Client: The target is bacterial signal peptidase I: MFPTFKSGQHVLVSRAYWLVGPIKDNDVVVLTDTGPTGYIIKRVMWSAGETVNWKWAPENYDIRKGPFVVPPGCVYVLGDNRPESEDSRKFGPRKVEEILGKVLVR
The starting nanobody is: QVQLQESGGGLVQAGGSLRLSCAASGRISSDYLIGWFRQAPGKEREFVAAVILSNGKTYNADSVKGRFTISRDNAKNTVSLQMNSLKPEDTAVYYCAAEDLSKLRPNPFEYWGQGTQVTVSS

Predicted structure:
Amino acid sequence: MFPTFKSGQHVLVSRAYWLVGPIKDNDVVVLTDTGPTGYIIKRVMWSAGETVNWKWAPENYDIRKGPFVVPPGCVYVLGDNRPESEDSRKFGPRKVEEILGKVLVR
Amino acid sequence: QVQLQESGGGLVQAGGSLRLSCAASGRISSDYLIGWFRQAPGKEREFVAAVILSNGKTYNADSVKGRFTISRDNAKNTVSLQMNSLKPEDTAVYYCAAEDLSKLRPNPFEYWGQGTQVTVSS
Repeated sequence: MFPTFKSGQHVLVSRAYWLVGPIKDNDVVVLTDTGPTGYIIKRVMWSAGETVNWKWAPENYDIRKGPFVVPPGCVYVLGDNRPESEDSRKFGPRKVEEILGKVLVR
Repeated sequence: QVQLQESGGGLVQAGGSLRLSCAASGRISSDYLIGWFRQAPGKEREFVAAVILSNGKTYNADSVKGRFTISRDNAKNTVSLQMNSLKPEDTAVYYCAAEDLSKLRPNPFEYWGQGTQVTVSS
């Protein structure tokens, strides 16, 4: 079941990527989640093949293995409120199939 | 639900202009994206243009860019397509369609009109 967004959140979303554009870095996306709402909203910071800045790497990543590179077919997401966000630093990269749509901006 | 009714189709000579209108009724809101698709005989339906009602952001297919202008009238819940410099290749049935941007659906454009014929003669 796809989520319904309330007017109090005022979020416009679409998955018509052929129209509104492909998902790219800095897009805000809606992802599936196991929490109470069934979804989370996060910003794509790095896409497949890109190197995640060491400051934002997964919390358990052993930096001695070299820089963390986003796997094929995945995105690495962060919440805009960095200190309070549970995001890819905790749960790792997310597969693009888990993206329900992207938030539209002006 | 949402109902869409197209109007303004007809026969026009190449180089001419025509204005299509789409009237939306029912449970419509400014959170909708309303636009136009077209389908010529024997061809697949193709996107033409669309506008987000709340902020006026427009999208245009490359094939009509510079010739067609989409506009909205939120007071009347209508969306219009001004078609200039018409070519015989623009001949098609034009459909109004809508997507509710306040929720995600498996198929984004879920509401469709019945279509209006546009015929461009040479």

Consultant: All structures and binding changes here are computed predictions, with nothing measured at the bench.

Client: Numbering each chain sequentially, the first mutant takes the binder's isoleucine 52 to phenylalanine, leucine 104 to phenylalanine, arginine 105 to isoleucine and proline 106 to alanine. Leu104 nestles among target residues including Phe5, Val13, Val30 and Leu100, and Pro106 rests on Phe2. The others only graze the target.

Consultant: Predicted affinity falls sharply, and no reliable pose emerges. The blame cannot be assigned to any one swap.

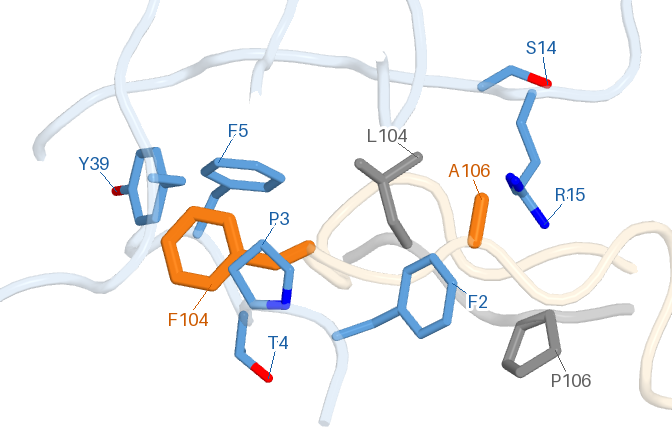
Leucine 104 to phenylalanine and proline 106 to alanine, overlaid on the earlier pose near target Phe2, Phe5 and Arg15, with old side chains gray, new ones orange and target residues blue. These views use one predicted model apiece and draw its polar contacts as dashes; only those that persist from model to model count as bonds in the text.

Client: What about arginine 105 to glycine with proline 106 to arginine? In CDR3, Arg105 brushes target Phe2 and Arg15, while Pro106 leans on Phe2.

Consultant: This mutant is predicted to bind more tightly and becomes the best design so far. Gly105 hydrogen-bonds through its backbone to target Arg15, which the binder's new Arg106 skims. Gaining glycine and losing proline may free the loop to settle.

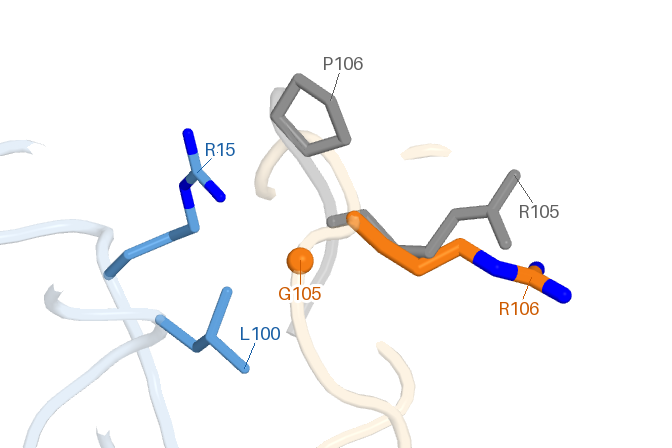
Arginine 105 to glycine and proline 106 to arginine near target Arg15 and Leu100, with the old binder overlaid on the new pose.

Client: Building on that, tyrosine 59 to lysine and glutamate 99 to lysine? Tyr59 in CDR2 lies against target Leu19 and Val20, and Glu99 in CDR3 hydrogen-bonds to Ser14.

Consultant: Predicted binding is far weaker, with no dependable pose. Lysine probably covers those greasy helix residues poorly, and it cannot accept a hydrogen bond as glutamate can.

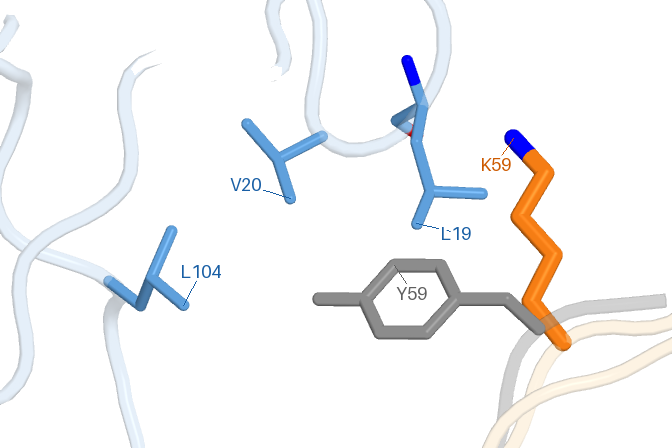
Tyrosine 59 to lysine, overlaid on the earlier pose near target Leu19 and Val20.

Client: Suppose we take isoleucine 52 to threonine, leucine 101 to isoleucine, glycine 105 to valine and phenylalanine 109 to glycine. Ile52 grazes the target's Leu12 and Leu104, while Leu101 presses on both and pairs backbones with Val13. Gly105 bonds to Arg15, and Phe109 covers Trp18 and Leu19.

Consultant: There is a large drop in predicted affinity, and the placement is uncertain. Removing the ring at 109 may leave the target helix uncovered, though any of these swaps could contribute.

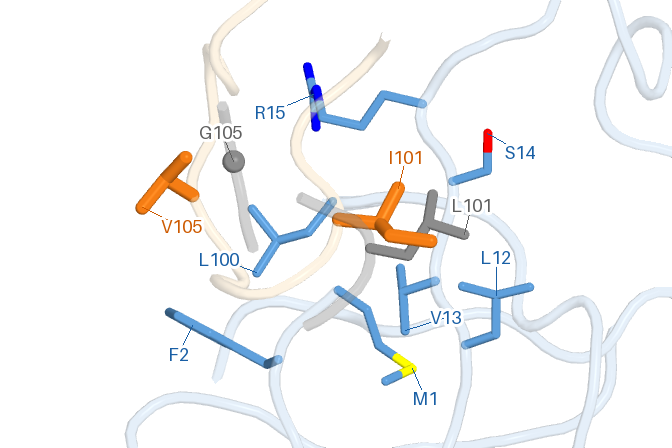
Leucine 101 to isoleucine and glycine 105 to valine beside target Leu12, Val13 and Arg15.

Client: And leucine 33 to phenylalanine with phenylalanine 109 to tryptophan? Leu33 in CDR1 just reaches target Leu19, and Phe109 sits on Trp18 and Leu19.

Consultant: The pair is predicted to bind much more weakly, without a convincing pose. Enlarging both side chains may overcrowd the space around Leu19.

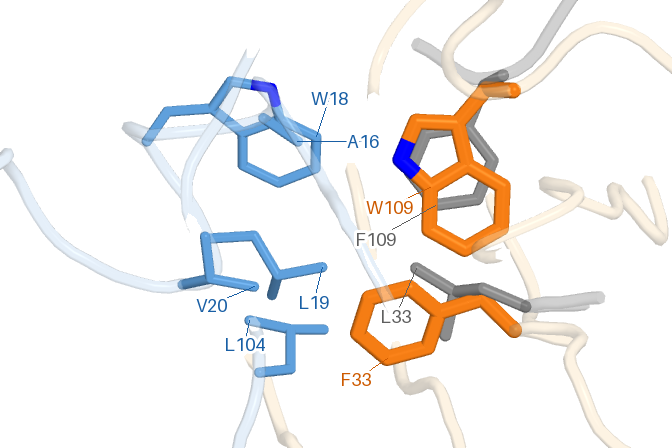
Phenylalanine 109 to tryptophan and leucine 33 to phenylalanine near target Trp18 and Leu19.

Client: Next come the binder's aspartate 31 to serine, tyrosine 59 to threonine, leucine 104 to isoleucine and arginine 106 to glutamate. On the target, Asp31 hydrogen-bonds to His10 and touches Leu12, and Tyr59 covers Leu19 and Val20. The leucine now contacts Val13, Val30, Tyr39 and Leu100, while the arginine skims Arg15.

Consultant: Predicted affinity falls steeply, leaving no trustworthy pose. Shorter side chains at 31 and 59 might not reach their partners, but their effects are mixed with the others.

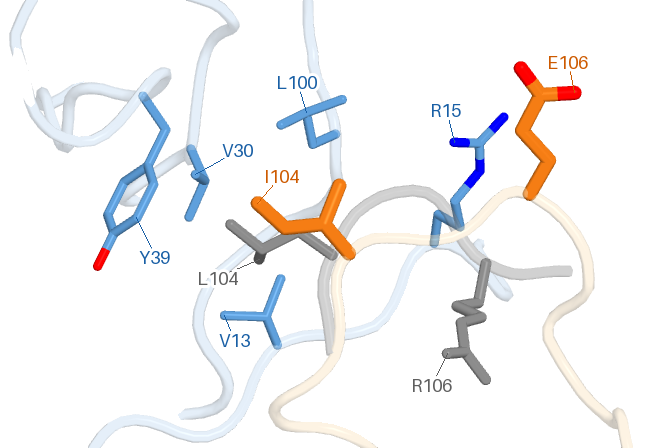
Leucine 104 to isoleucine and arginine 106 to glutamate, overlaid on the earlier pose near target Val13, Arg15 and Tyr39.

Client: How about glutamate 99 to tyrosine and glycine 105 to glutamate? The old residues hydrogen-bond to target Ser14 and Arg15, respectively.

Consultant: Modelled binding weakens greatly, and the nanobody finds no clear position. Tyrosine may be too bulky beside Ser14, or the loop may need glycine's flexibility.

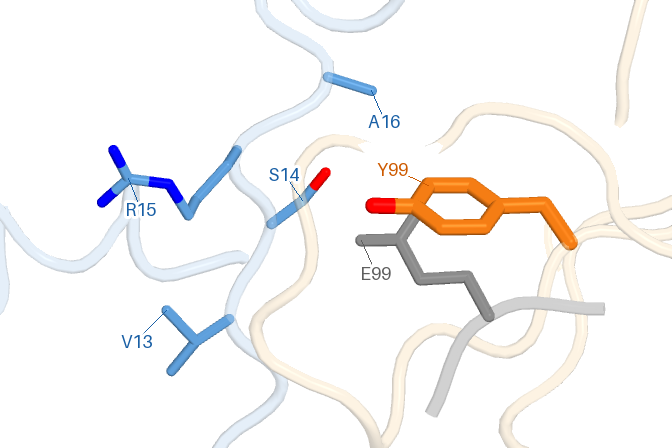
Glutamate 99 to tyrosine beside target Ser14 and Arg15.

Client: What does the binder's leucine 104 to phenylalanine do alone? The leucine sits among target Val13, Val30, Tyr39 and Leu100.

Consultant: Predicted affinity rises, making this the best design so far. Phe104 keeps those partners and adds Val11, apparently filling the hydrophobic pocket more fully. Binder Gly105 also gains a backbone bond with target Leu100, and binder Arg106 one to Arg15. The first mutant carried this swap too, so the surrounding residues seem to matter.

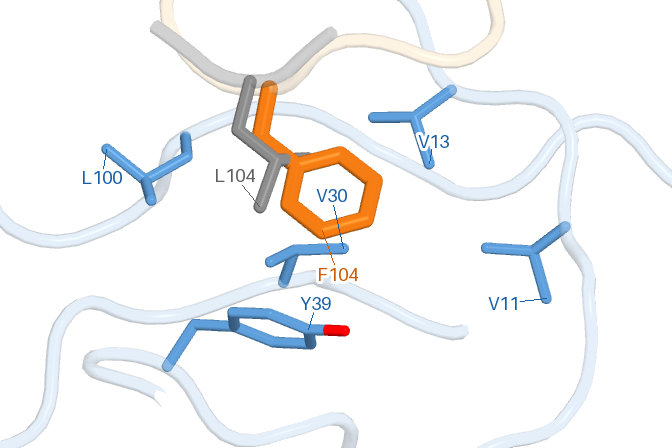
Leucine 104 to phenylalanine among target Val11, Val13, Val30, Tyr39 and Leu100.

Client: With Phe104 kept, what about proline 108 to isoleucine? This CDR3 proline rests on target Arg15 and Ala16.

Consultant: That swap alone sharply lowers predicted affinity, and no firm pose remains. Proline's ring probably holds the loop in shape while fitting compactly against the target.

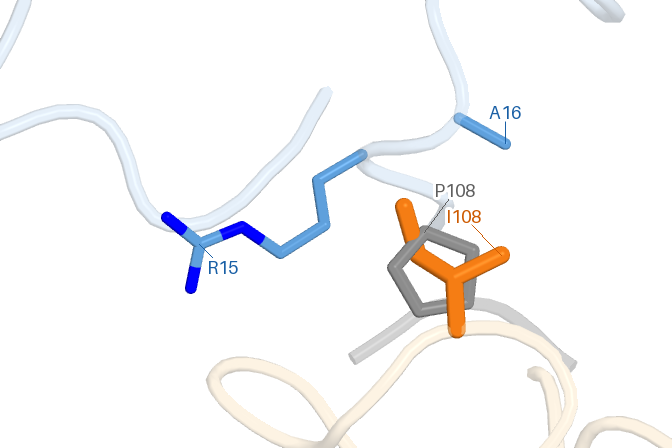
Proline 108 to isoleucine beside target Arg15 and Ala16.

Client: Consider aspartate 31 to asparagine, serine 102 to threonine, phenylalanine 104 to leucine and asparagine 107 to glutamate. Asp31 bonds to target His10, Phe104 fills the pocket, and Ser102 and Asn107 lightly touch Val11 and Arg15, respectively.

Consultant: This one is predicted to bind more weakly. Asn31 loses the His10 bond, binder Leu104 misses Val11, and binder Arg106 loses its bond to Arg15. Those losses seem to outweigh new contacts, such as Thr102 against target Phe2 and His10.

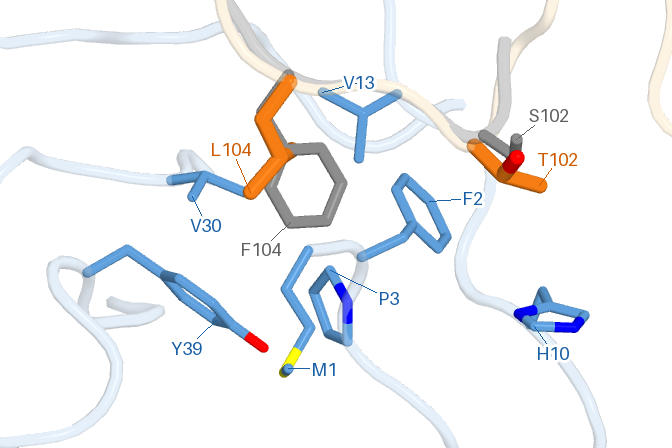
Phenylalanine 104 to leucine and serine 102 to threonine near target Phe2, His10, Val13 and Tyr39.

Client: Then aspartate 31 to tyrosine, glutamate 99 to leucine, leucine 101 to aspartate and proline 108 to isoleucine? The acids bond to target His10 and Ser14, Leu101 meets the target's Leu12 and Leu104, and Pro108 meets Arg15 and Ala16.

Consultant: Predicted affinity plunges, with no credible pose. Ile108 already does that alone, so little can be concluded about the rest, although aspartate is an unlikely match for leucines.

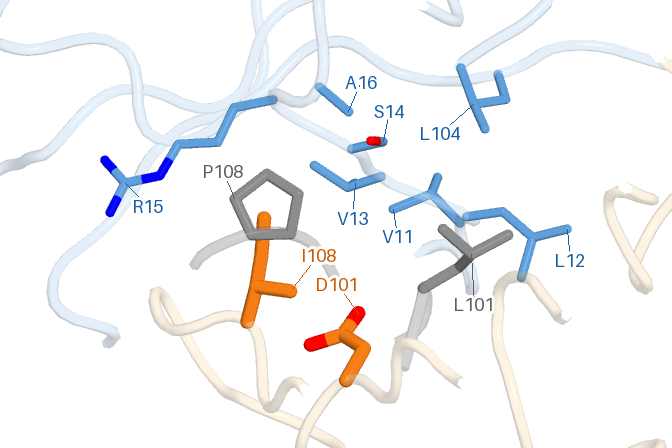
Leucine 101 to aspartate and proline 108 to isoleucine, overlaid on the earlier pose near target Leu12, Arg15 and Ala16.

Client: Within CDR3, what about phenylalanine 104 to isoleucine, glycine 105 to arginine, arginine 106 to proline and asparagine 107 to aspartate? Phe104 occupies the pocket, the next two residues bond to target Arg15, Gly105 also bonds to Leu100, and Asn107 brushes Arg15.

Consultant: The mutant is predicted to bind far more weakly. Ile104 loses target Val11 and Tyr39, and the backbone bonds from 105 and 106 disappear. Restoring the original arginine and proline probably undoes the loop's closer fit.

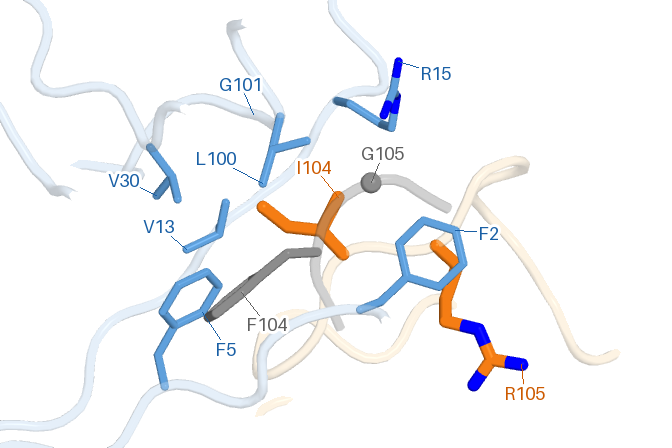
Phenylalanine 104 to isoleucine and glycine 105 to arginine near target Phe5, Val13, Arg15 and Leu100.

Client: And tyrosine 32 to phenylalanine, isoleucine 34 to valine, lysine 57 to tyrosine and asparagine 107 to glutamate? Asn107 brushes target Arg15, and the others make no lasting contact.

Consultant: Predicted affinity rises, and all four swaps enter the best design so far. Tyr57 in CDR2 lies against the target's Arg106, to which binder Tyr59 now hydrogen-bonds. An aromatic ring plausibly suits arginine better than a like-charged lysine does. The other new residues stay off the target, but Tyr57's share of the gain is not isolated.

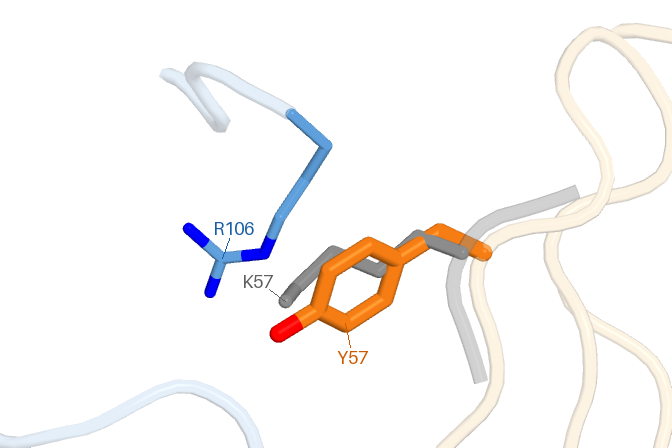
Lysine 57 to tyrosine beside target Arg106.

Client: From there, phenylalanine 109 to leucine? The ring lies against target Trp18 and Leu19.

Consultant: Predicted binding becomes much weaker, with no settled pose. Being hydrophobic seems insufficient here. Since the mutants with glycine and tryptophan also lose, the site may need phenylalanine's particular size and flat shape.

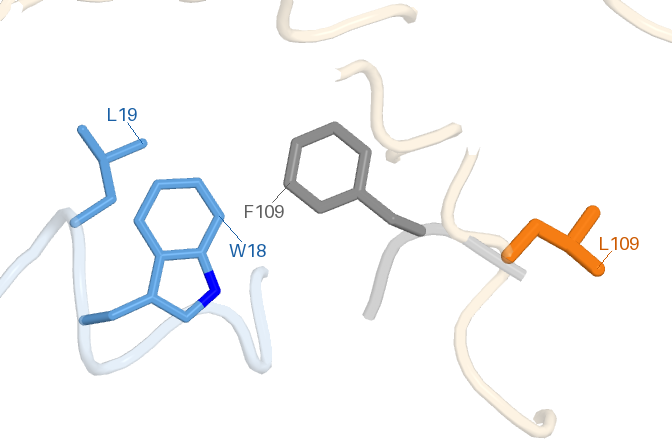
Phenylalanine 109 to leucine beside target Trp18 and Leu19.

Client: What of serine 102 to leucine with glycine 105 to phenylalanine? Ser102 grazes target Val11, and Gly105 makes backbone bonds to Arg15 and Leu100.

Consultant: Predicted affinity drops a long way. Leu102 reaches target His10, Phe105 meets Tyr39 and Leu100, and binder Phe104 gains a backbone bond to Arg15. The bonds from 105 vanish, however, suggesting that added bulk cannot replace glycine's close approach.

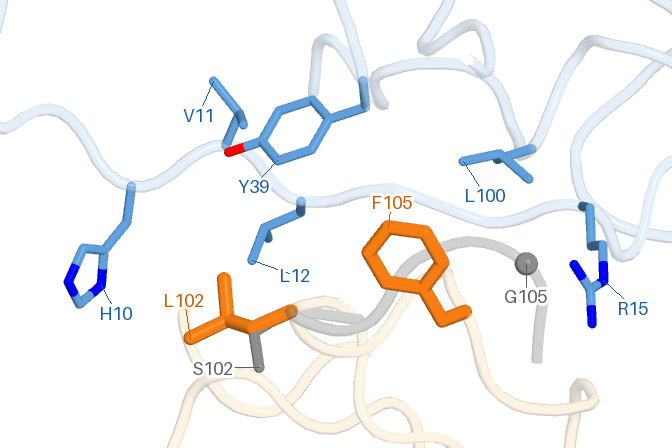
Glycine 105 to phenylalanine and serine 102 to leucine near target His10, Arg15, Tyr39 and Leu100.

Client: And aspartate 31 to serine with tyrosine 59 to lysine? Asp31 bonds to target His10 and touches Leu12, while Tyr59 covers Leu19 and Val20 and bonds to the target's Arg106.

Consultant: A large fall in affinity is predicted, and the pose is unresolved. Serine may fall short of His10, and lysine would replace a ring with positive charge near an arginine.

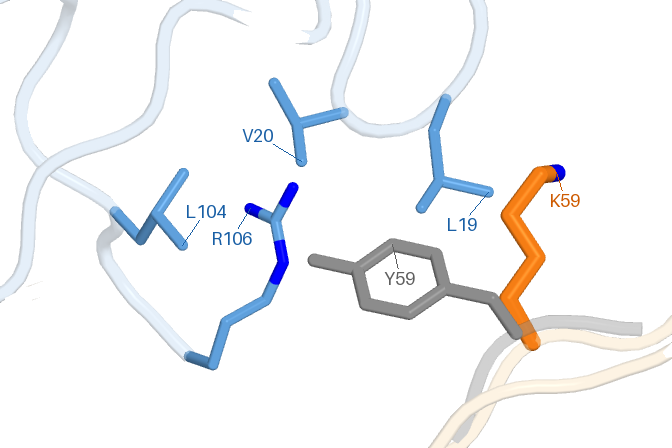
Tyrosine 59 to lysine, overlaid on the earlier pose near target Leu19, Val20 and Arg106.

Client: Which design is best overall?

Consultant: The one combining Phe32, Val34, Tyr57, Phe104, Gly105, Arg106 and Glu107. It is predicted to bind far more tightly than the start, with a confidently modelled interface: QVQLQESGGGLVQAGGSLRLSCAASGRISSDFLVGWFRQAPGKEREFVAAVILSNGYTYNADSVKGRFTISRDNAKNTVSLQMNSLKPEDTAVYYCAAEDLSKFGREPFEYWGQGTQVTVSS

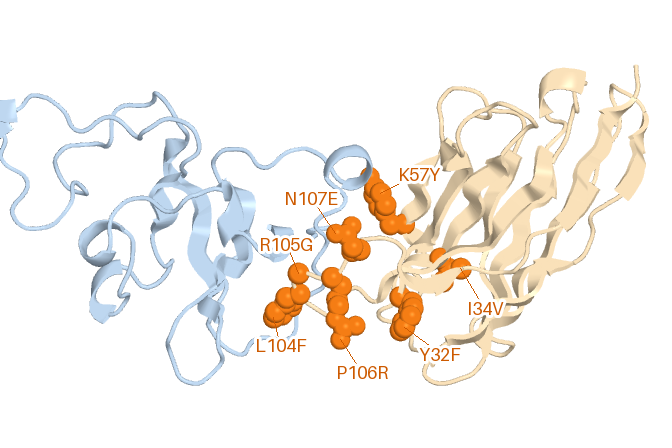
The whole final complex, with the target pale blue, the binder pale orange and side chains that differ from the start as orange spheres.

Client: So what does this target want from a binder?

Consultant: The predictions favor hydrophobic side chains of the right shape. Binder Phe104 fills the pocket of target Val11, Val13, Val30, Tyr39 and Leu100. Phe109, framework Phe37 and Phe47, and Tyr59 cover the helix from Trp18 to Val20, while Leu101 meets Leu12 and pairs backbones with Val13. Single swaps directly support phenylalanine at 104 and 109 and proline at 108.

With evidence only from combined swaps, the predictions also favor glycine at 105 for backbone bonding, acids at 31 and 99 for target His10 and Ser14, and tyrosines at 57 and 59 beside the target's Arg106. They argue against bulk at 105, lysine at 59, and giving up the ring at either 108 or 109.